# Designing a nanobody against a peptidoglycan binding domain

Our target is a peptidoglycan binding domain-containing protein from Sphingomonadales.

Target sequence: MGPGIATGFLQRSLNALNRNGRDFTEIAVDRQIGGKTLAALQTFLQRRRPDGETILLKAVEALQGARYIKLAEQRPANEAFLYGWLAHRIS

Starting nanobody, numbered sequentially along the chain: QVQLQESGGGLVQAGGSLRLSCVASGRTVSEFNNVWFRQAPGKERKFVAAILIGLTFYAESVKGRFTISRDNAKNTVHLQMNSLKPEDTAVYYCHSQDRDTDNHYWGKGTQVTVSS

Predicted starting complex, target first:
């Protein structure tokens, strides 16, 4: 996974779980880790205890899974990779 | 009381490698989100690599060359830096963000200098 892609997934997941701006000010999805993204993460984890970390991880993994499905749809040779990833990641 | 102590900096030729270490005391590194930042002279402090909620993240400029890892037995976060370039010259800071509170902690920094 490219470094900007993973950061984007984190930022999108935080915004999507933010209860319409309730927990933190919505952050830019600029694919850069900085003070605003780190502050939003810390605030989210505090406010959504004890389950927030697990839910955030699931959201990020869902985005990665969606990406792998799109790759498999574009190039059938990627299908075996998607199957293996799903078998070991989603539980 | 949480304290962070960095080591492993120094002078290295371009193409070389260094391994930075950040040892935590008081609490375990797995309780934190762990980040490496760097600051070149006259520039803003910039993100390098992180372990956030168990996932690894990298700045585009270091992808494929740097690896962040955690050794829970030694309560240490590492930054393995390979294929170093002069533009990697900076003070590198270890940063820990408490996942349960507003607390965050910084090391004093370790200088990395990459000569051509």

Every structure and binding effect we discuss comes from prediction; none is measured.

## 1. R99Y

We begin in the binder's CDR3, where Arg99 rests against the target's Leu45 and forms a salt bridge with its Glu53. Tyrosine here is computed to be strongly unfavorable, and we keep the starting sequence as our parent. The mutant has no reliable docking arrangement to inspect. Perhaps a broad, rigid ring cannot fit where a flexible chain does.

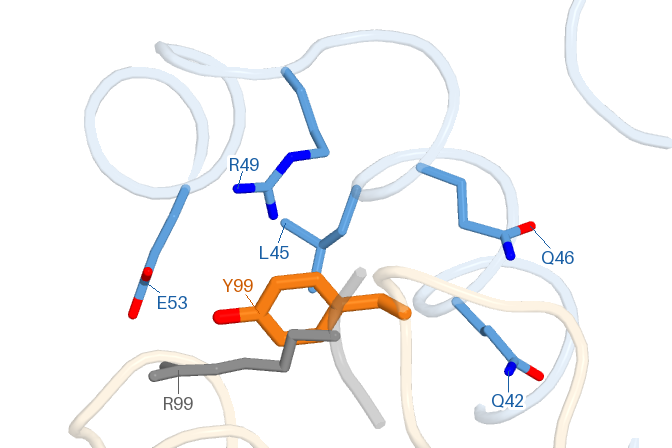
R99Y near target Gln42, Leu45, Gln46, Arg49 and Glu53, with the old side chain gray, the new one orange and target residues blue. Throughout, dashed lines are the polar contacts of just the one model drawn; the text follows the consensus of the predictions, so the two can differ.

## 2. D98A

Next door, binder Asp98 hydrogen-bonds through its backbone to Gln42, on a target helix. The change to alanine is computed to be favorable, so this mutant becomes the parent sequence. The backbone bond survives. Plausibly, the carboxylate is costly to shield from water and offers little in return.

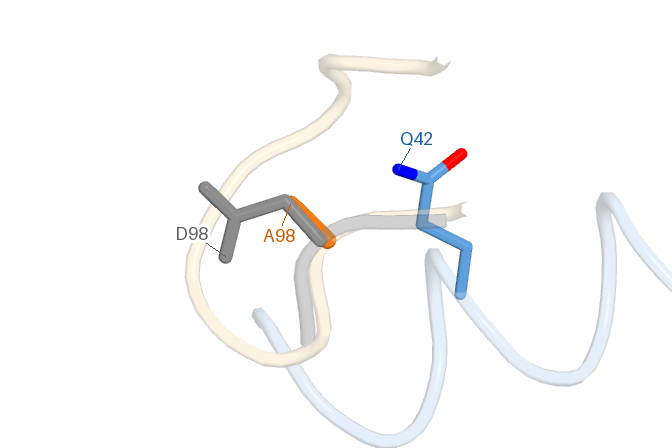
D98A beside target Gln42.

## 3. Q97T+D100S

Now take two CDR3 residues together: Gln97 lies against target Leu38 and Gln42, and Asp100 against target Arg49. The pair is computed to be unfavorable, and we set it aside.

Thr97 still meets Gln42 but no longer Leu38, while Ser100 only grazes target Gln46 and Arg49. Binder Asn103 also loses its backbone bond to Gln42. Shorter side chains may loosen the loop's hold, though we cannot separate their effects.

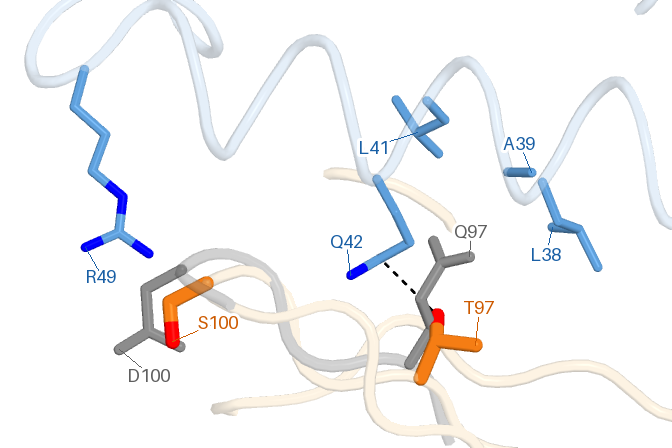
Q97T+D100S with target Leu38, Ala39, Leu41, Gln42 and Arg49.

## 4. F57R+N103F

In CDR2, Phe57 covers Ala6, Thr7 and Leu10 on the target's first helix. In CDR3, Asn103 makes a backbone hydrogen bond to target Gln42. Replacing both is computed to be highly unfavorable, with no dependable model of the complex, so the parent sequence stays. Charged arginine seems ill suited to that largely nonpolar patch, but the new phenylalanine could also be responsible.

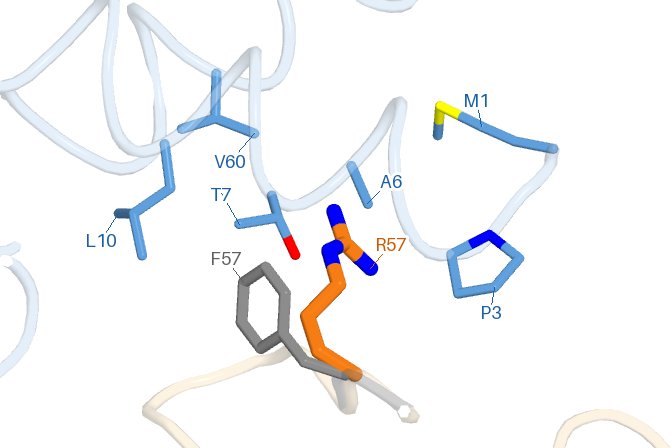
F57R, overlaid on the parent pose, near target Pro3, Ala6, Thr7, Leu10 and Val60.

## 5. Y58L

One step along CDR2, Tyr58 just brushes the target's Pro3. Leucine is computed to be neutral, and we keep tyrosine. The new side chain makes the same faint contact, suggesting that this ring contributes little to the interface.

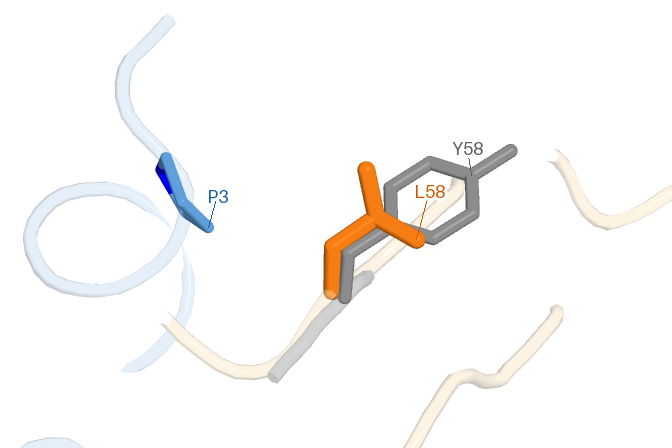
Y58L beside target Pro3.

## 6. F57L

What happens if we change only binder Phe57, the ring over target Ala6, Thr7 and Leu10? This substitution is computed to be unfavorable and is dropped.

Leu57 touches target Leu10 and Ile33, and the nanobody shifts. Binder Phe47 picks up target Leu38 as binder Val35 and Leu52 lose it. Binder Leu52 and Ile53 gain contacts with target Glu53, but Ile53 leaves target Leu45. Being hydrophobic is apparently not enough here; the ring's broad face may help set the orientation.

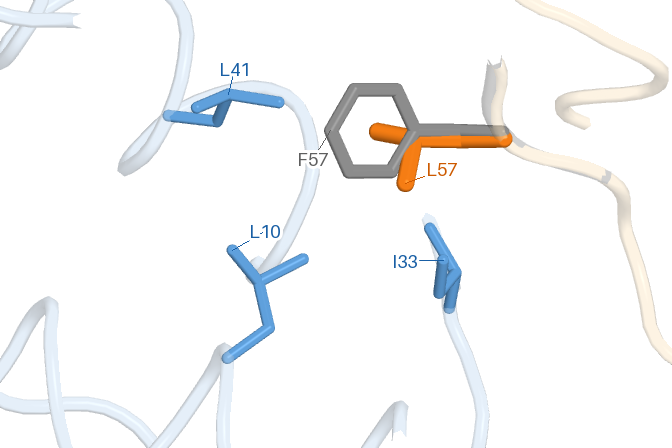
F57L near target Leu10, Ile33 and Leu41, with the parent binder overlaid on the mutant's pose.

## 7. L55T

Also in CDR2, Leu55 nestles against the target's helical Leu57. Threonine is computed to be very unfavorable, and leucine stays. The mutant cannot be placed on the target with confidence. A shorter, more polar side chain probably matches this greasy surface poorly.

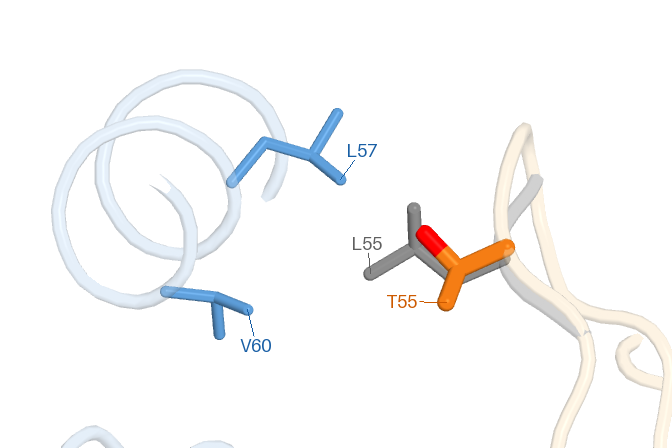
L55T, overlaid on the parent pose, with target Leu57 and Val60.

## 8. R99N

Back to binder Arg99, with its contact to target Leu45 and salt bridge to target Glu53. Asparagine is computed to make little difference, so the parent sequence is unchanged. Asn99 keeps Leu45 and gives up the salt bridge. We can infer that the charge is dispensable, and that tyrosine's problem is more likely its shape.

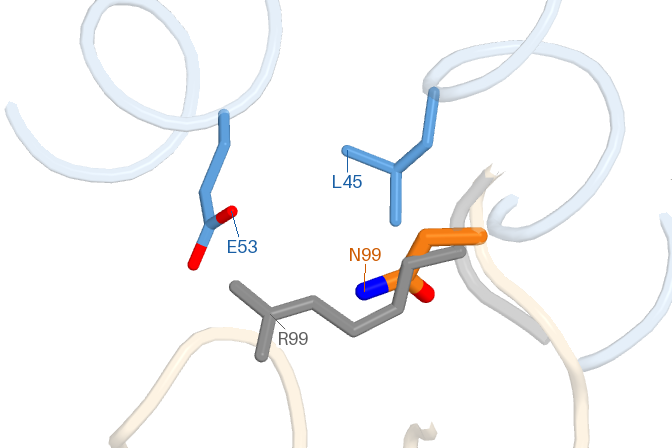
R99N with target Leu45 and Glu53.

## 9. N103V

Binder Asn103 engages target Gln42 through its backbone. With valine, the computed effect is neutral, and we retain asparagine. Val103 makes the same hydrogen bond, which makes sense: a main-chain interaction can survive a change of side chain, provided the loop keeps its shape.

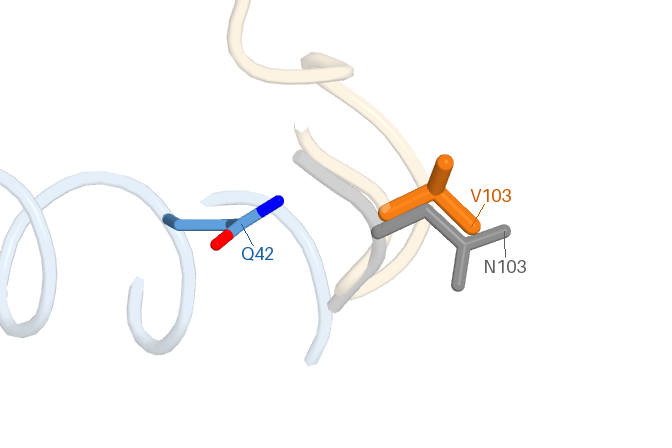
N103V beside target Gln42.

## 10. F57I+A98P

This mutant changes binder Phe57, which covers target Ala6, Thr7 and Leu10, and binder Ala98, whose backbone bonds to target Gln42. Together they are computed to be strongly unfavorable, yielding no trustworthy complex, and neither goes forward. Isoleucine lacks the flat ring, while proline removes a backbone NH and constrains the loop. Either might explain the result.

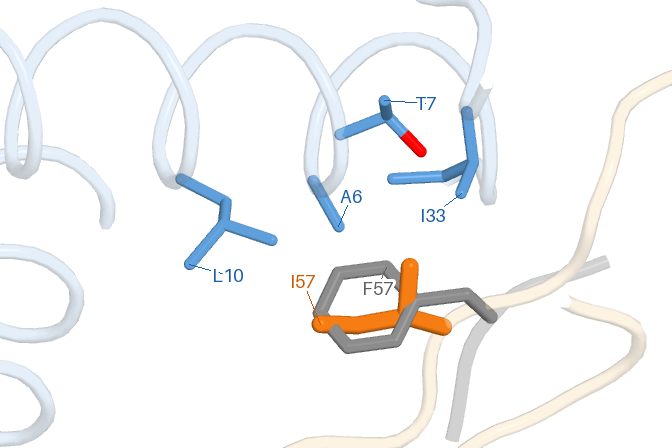
The F57I substitution with target Ala6, Thr7, Leu10 and Ile33.

## 11. L55W

We return to binder Leu55 and its partner, target Leu57. Tryptophan is computed to be severely unfavorable, so we discard it. Again, the placement is too uncertain to read contacts from. Taken with threonine, this suggests a site that needs a nonpolar side chain of about leucine's size.

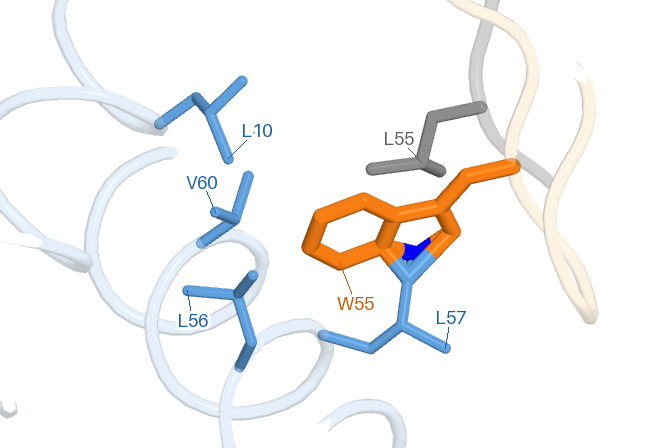
L55W among target Leu10, Leu56, Leu57 and Val60.

## 12. A98M+R99A

Binder Ala98 supplies a backbone bond to target Gln42, and binder Arg99 reaches target Leu45 and Glu53. This double substitution is computed to be unfavorable; the parent sequence stands.

Met98 loses the hydrogen bond and Ala99 scarcely reaches Leu45 or Glu53, although binder Leu55 gains target Val60. Thinner CDR3 contact is a plausible cause, but we cannot assign it to one substitution.

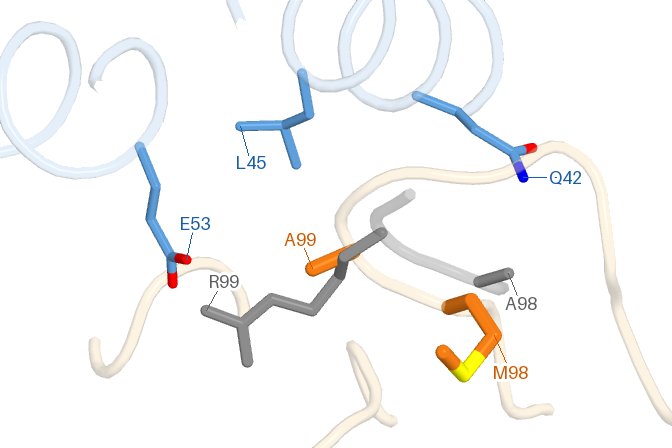
A98M+R99A with target Gln42, Leu45 and Glu53.

## 13. H104N

Farther along CDR3, His104 makes only glancing contact with target Gln42. Asparagine is computed to be favorable, and it joins Ala98 in the parent sequence. Asn104 now hydrogen-bonds to Gln42. Amides can both donate and accept hydrogen bonds, and this compact one probably meets the glutamine at a better angle than the histidine ring does.

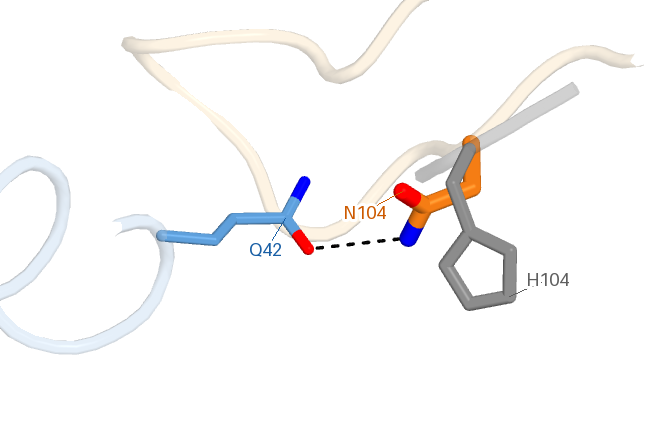
H104N beside target Gln42.

## 14. Q97L

In this parent sequence, binder Gln97 hydrogen-bonds to the backbone of target Leu38 and leans on target Gln42. Leucine is computed to be about neutral, so glutamine remains.

Leu97 lies against both residues without the hydrogen bond. Elsewhere, binder Asn104 loses its bond to Gln42, and binder Arg99 loses target Leu45. Added nonpolar contact may offset those losses.

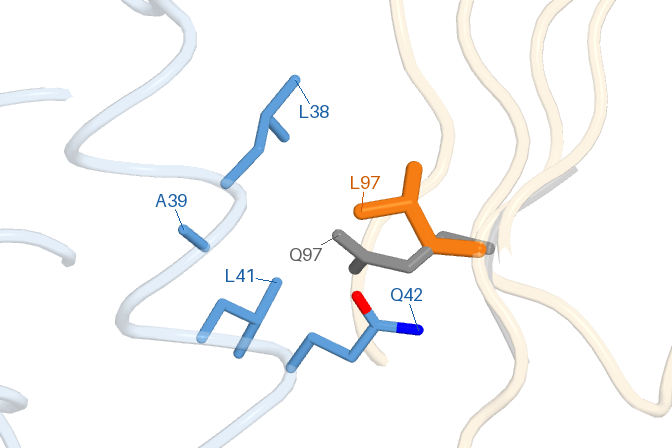
Q97L with target Leu38, Ala39, Leu41 and Gln42.

## 15. L55P+F57M

Here both substitutions fall in CDR2. Leu55 contacts target Leu57, while Phe57 currently spans target Ala6, Thr7, Leu10 and Ile33. The combination is computed to be highly unfavorable and is left behind, with no credible bound arrangement. Both positions are sensitive on their own, so either change could contribute, and proline may also distort the loop.

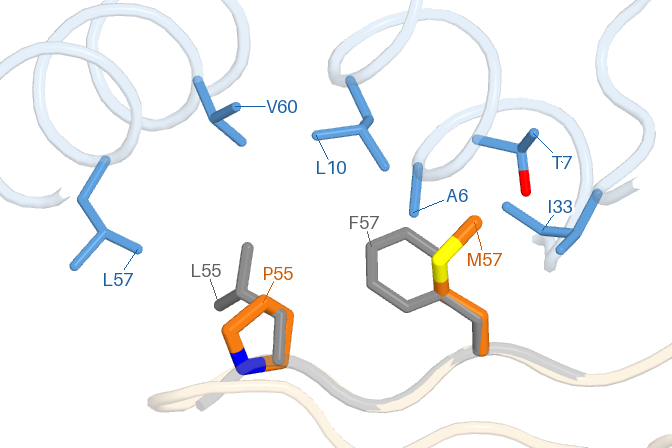
L55P+F57M, overlaid on the parent pose, with target Ala6, Thr7, Leu10, Ile33, Leu57 and Val60.

## 16. Y58N

Binder Tyr58, as we have seen, only skims target Pro3. For asparagine, the computed outcome is essentially unchanged, and tyrosine stays. Asn58 is just as peripheral. With polar and nonpolar replacements both tolerated, the target seems indifferent to this side chain.

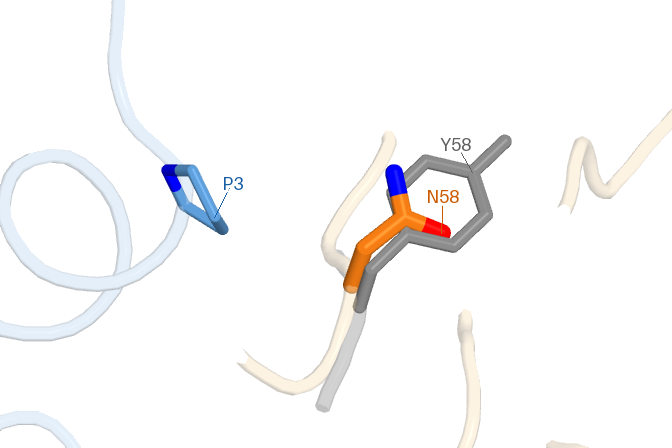
Y58N beside target Pro3.

## 17. R99L

Binder Arg99 still sits against target Leu45 and pairs with target Glu53. Swapping it for leucine is computed to be neutral, and we keep the parent sequence. Leu99 has only light contact with target Leu45, Gln46, Arg49 and Glu53. The contacts do not explain why so little changes, but arginine's salt bridge again looks optional.

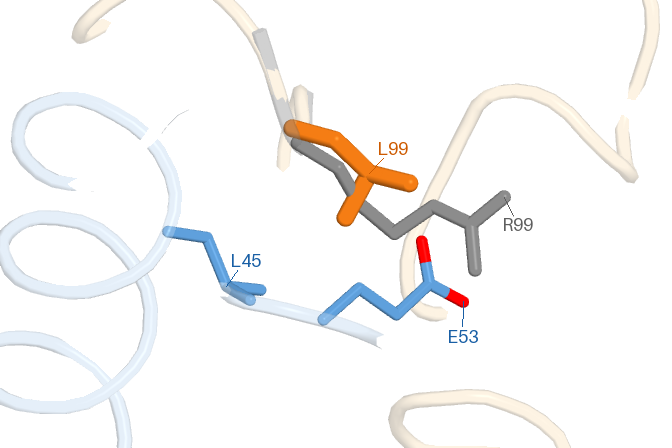
R99L with target Leu45 and Glu53.

## 18. R99K+D102P

Now we change binder Arg99, partner of target Leu45 and Glu53, along with binder Asp102, which lies at the fringe of target Gln42 and Gln46. The pair is computed to be favorable, and both substitutions enter the parent sequence.

Lys99 keeps Leu45 and the salt bridge, lies closely against Glu53, and adds a backbone-to-backbone hydrogen bond with Gln46. Pro102 gains a backbone bond to Gln42, necessarily through its carbonyl, since proline has no NH. Proline may steady the loop while lysine fits neatly along the target, but the credit belongs to the pair.

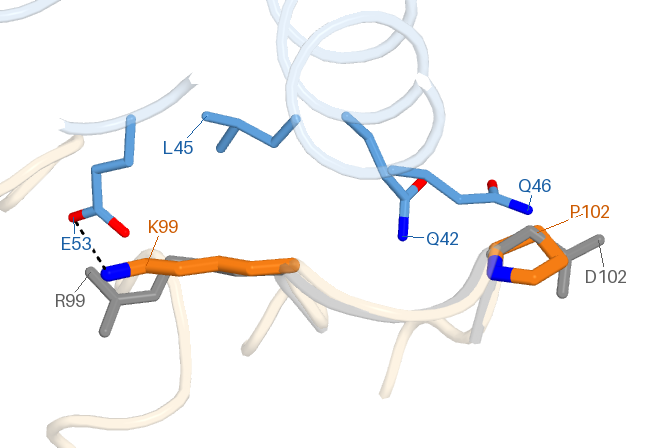
R99K+D102P with target Gln42, Leu45, Gln46 and Glu53.

## 19. N33Y

Over in CDR1, Asn33 sits just within reach of target Leu41 and Leu45. Tyrosine is computed to be strongly unfavorable, and we do not keep it.

Yet Tyr33 presses against both leucines and target Glu53, to which it hydrogen-bonds. Binder Phe57 gains target Ile33, binder Gln97 gains packing with target Leu38, and binder Asp100 forms a salt bridge with target Arg49. Meanwhile, binder Ile53 and Lys99 both lose Leu45, and Lys99 loses its packing against Glu53. The ring may crowd out better-fitting neighbors, though the contacts alone hardly explain so large a penalty.

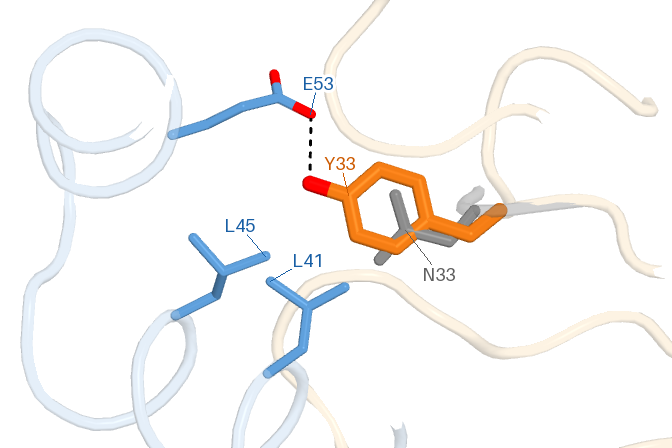
N33Y with target Leu41, Leu45 and Glu53.

## The resulting design

The best design carries D98A+R99K+D102P+H104N, all in CDR3. Relative to the start, it is computed to be far more favorable, with a confidently predicted interface.

Final sequence: QVQLQESGGGLVQAGGSLRLSCVASGRTVSEFNNVWFRQAPGKERKFVAAILIGLTFYAESVKGRFTISRDNAKNTVHLQMNSLKPEDTAVYYCHSQAKDTPNNYWGKGTQVTVSS

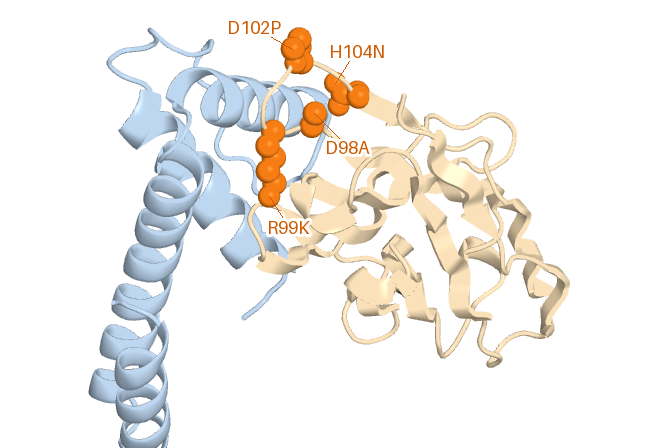
The whole final complex, with the target pale blue, the binder pale orange and side chains that differ from the start as orange spheres.

## What this target wants

First, the predictions favor a closely fitted hydrophobic CDR2. Keep Phe57 over target Ala6, Thr7 and Leu10, and Leu55 against target Leu57 and Val60. Binder Leu52 and Ile53 cover target Leu38, Leu41, Leu45 and Leu56, while framework Phe37 and Phe47 meet target Leu38 and Ile33, although these four binder positions are untested.

Second, they favor a CDR3 that surrounds target Gln42 with hydrogen bonds, from the backbones of Ala98, Thr101, Pro102 and Asn103, and from Asn104. That means a small, uncharged side chain at binder position 98 and a compact amide at 104. Position 97 accepts glutamine or leucine, both able to reach target Leu38. Lys99, against target Leu45 and Glu53, is favored together with Pro102, though a positive charge at 99 appears optional.

Binder position 58 looks permissive, and 103 accepts valine. The predictions argue against tyrosine at binder positions 33 or 99, a much smaller or larger residue at 55, and giving up the ring at 57.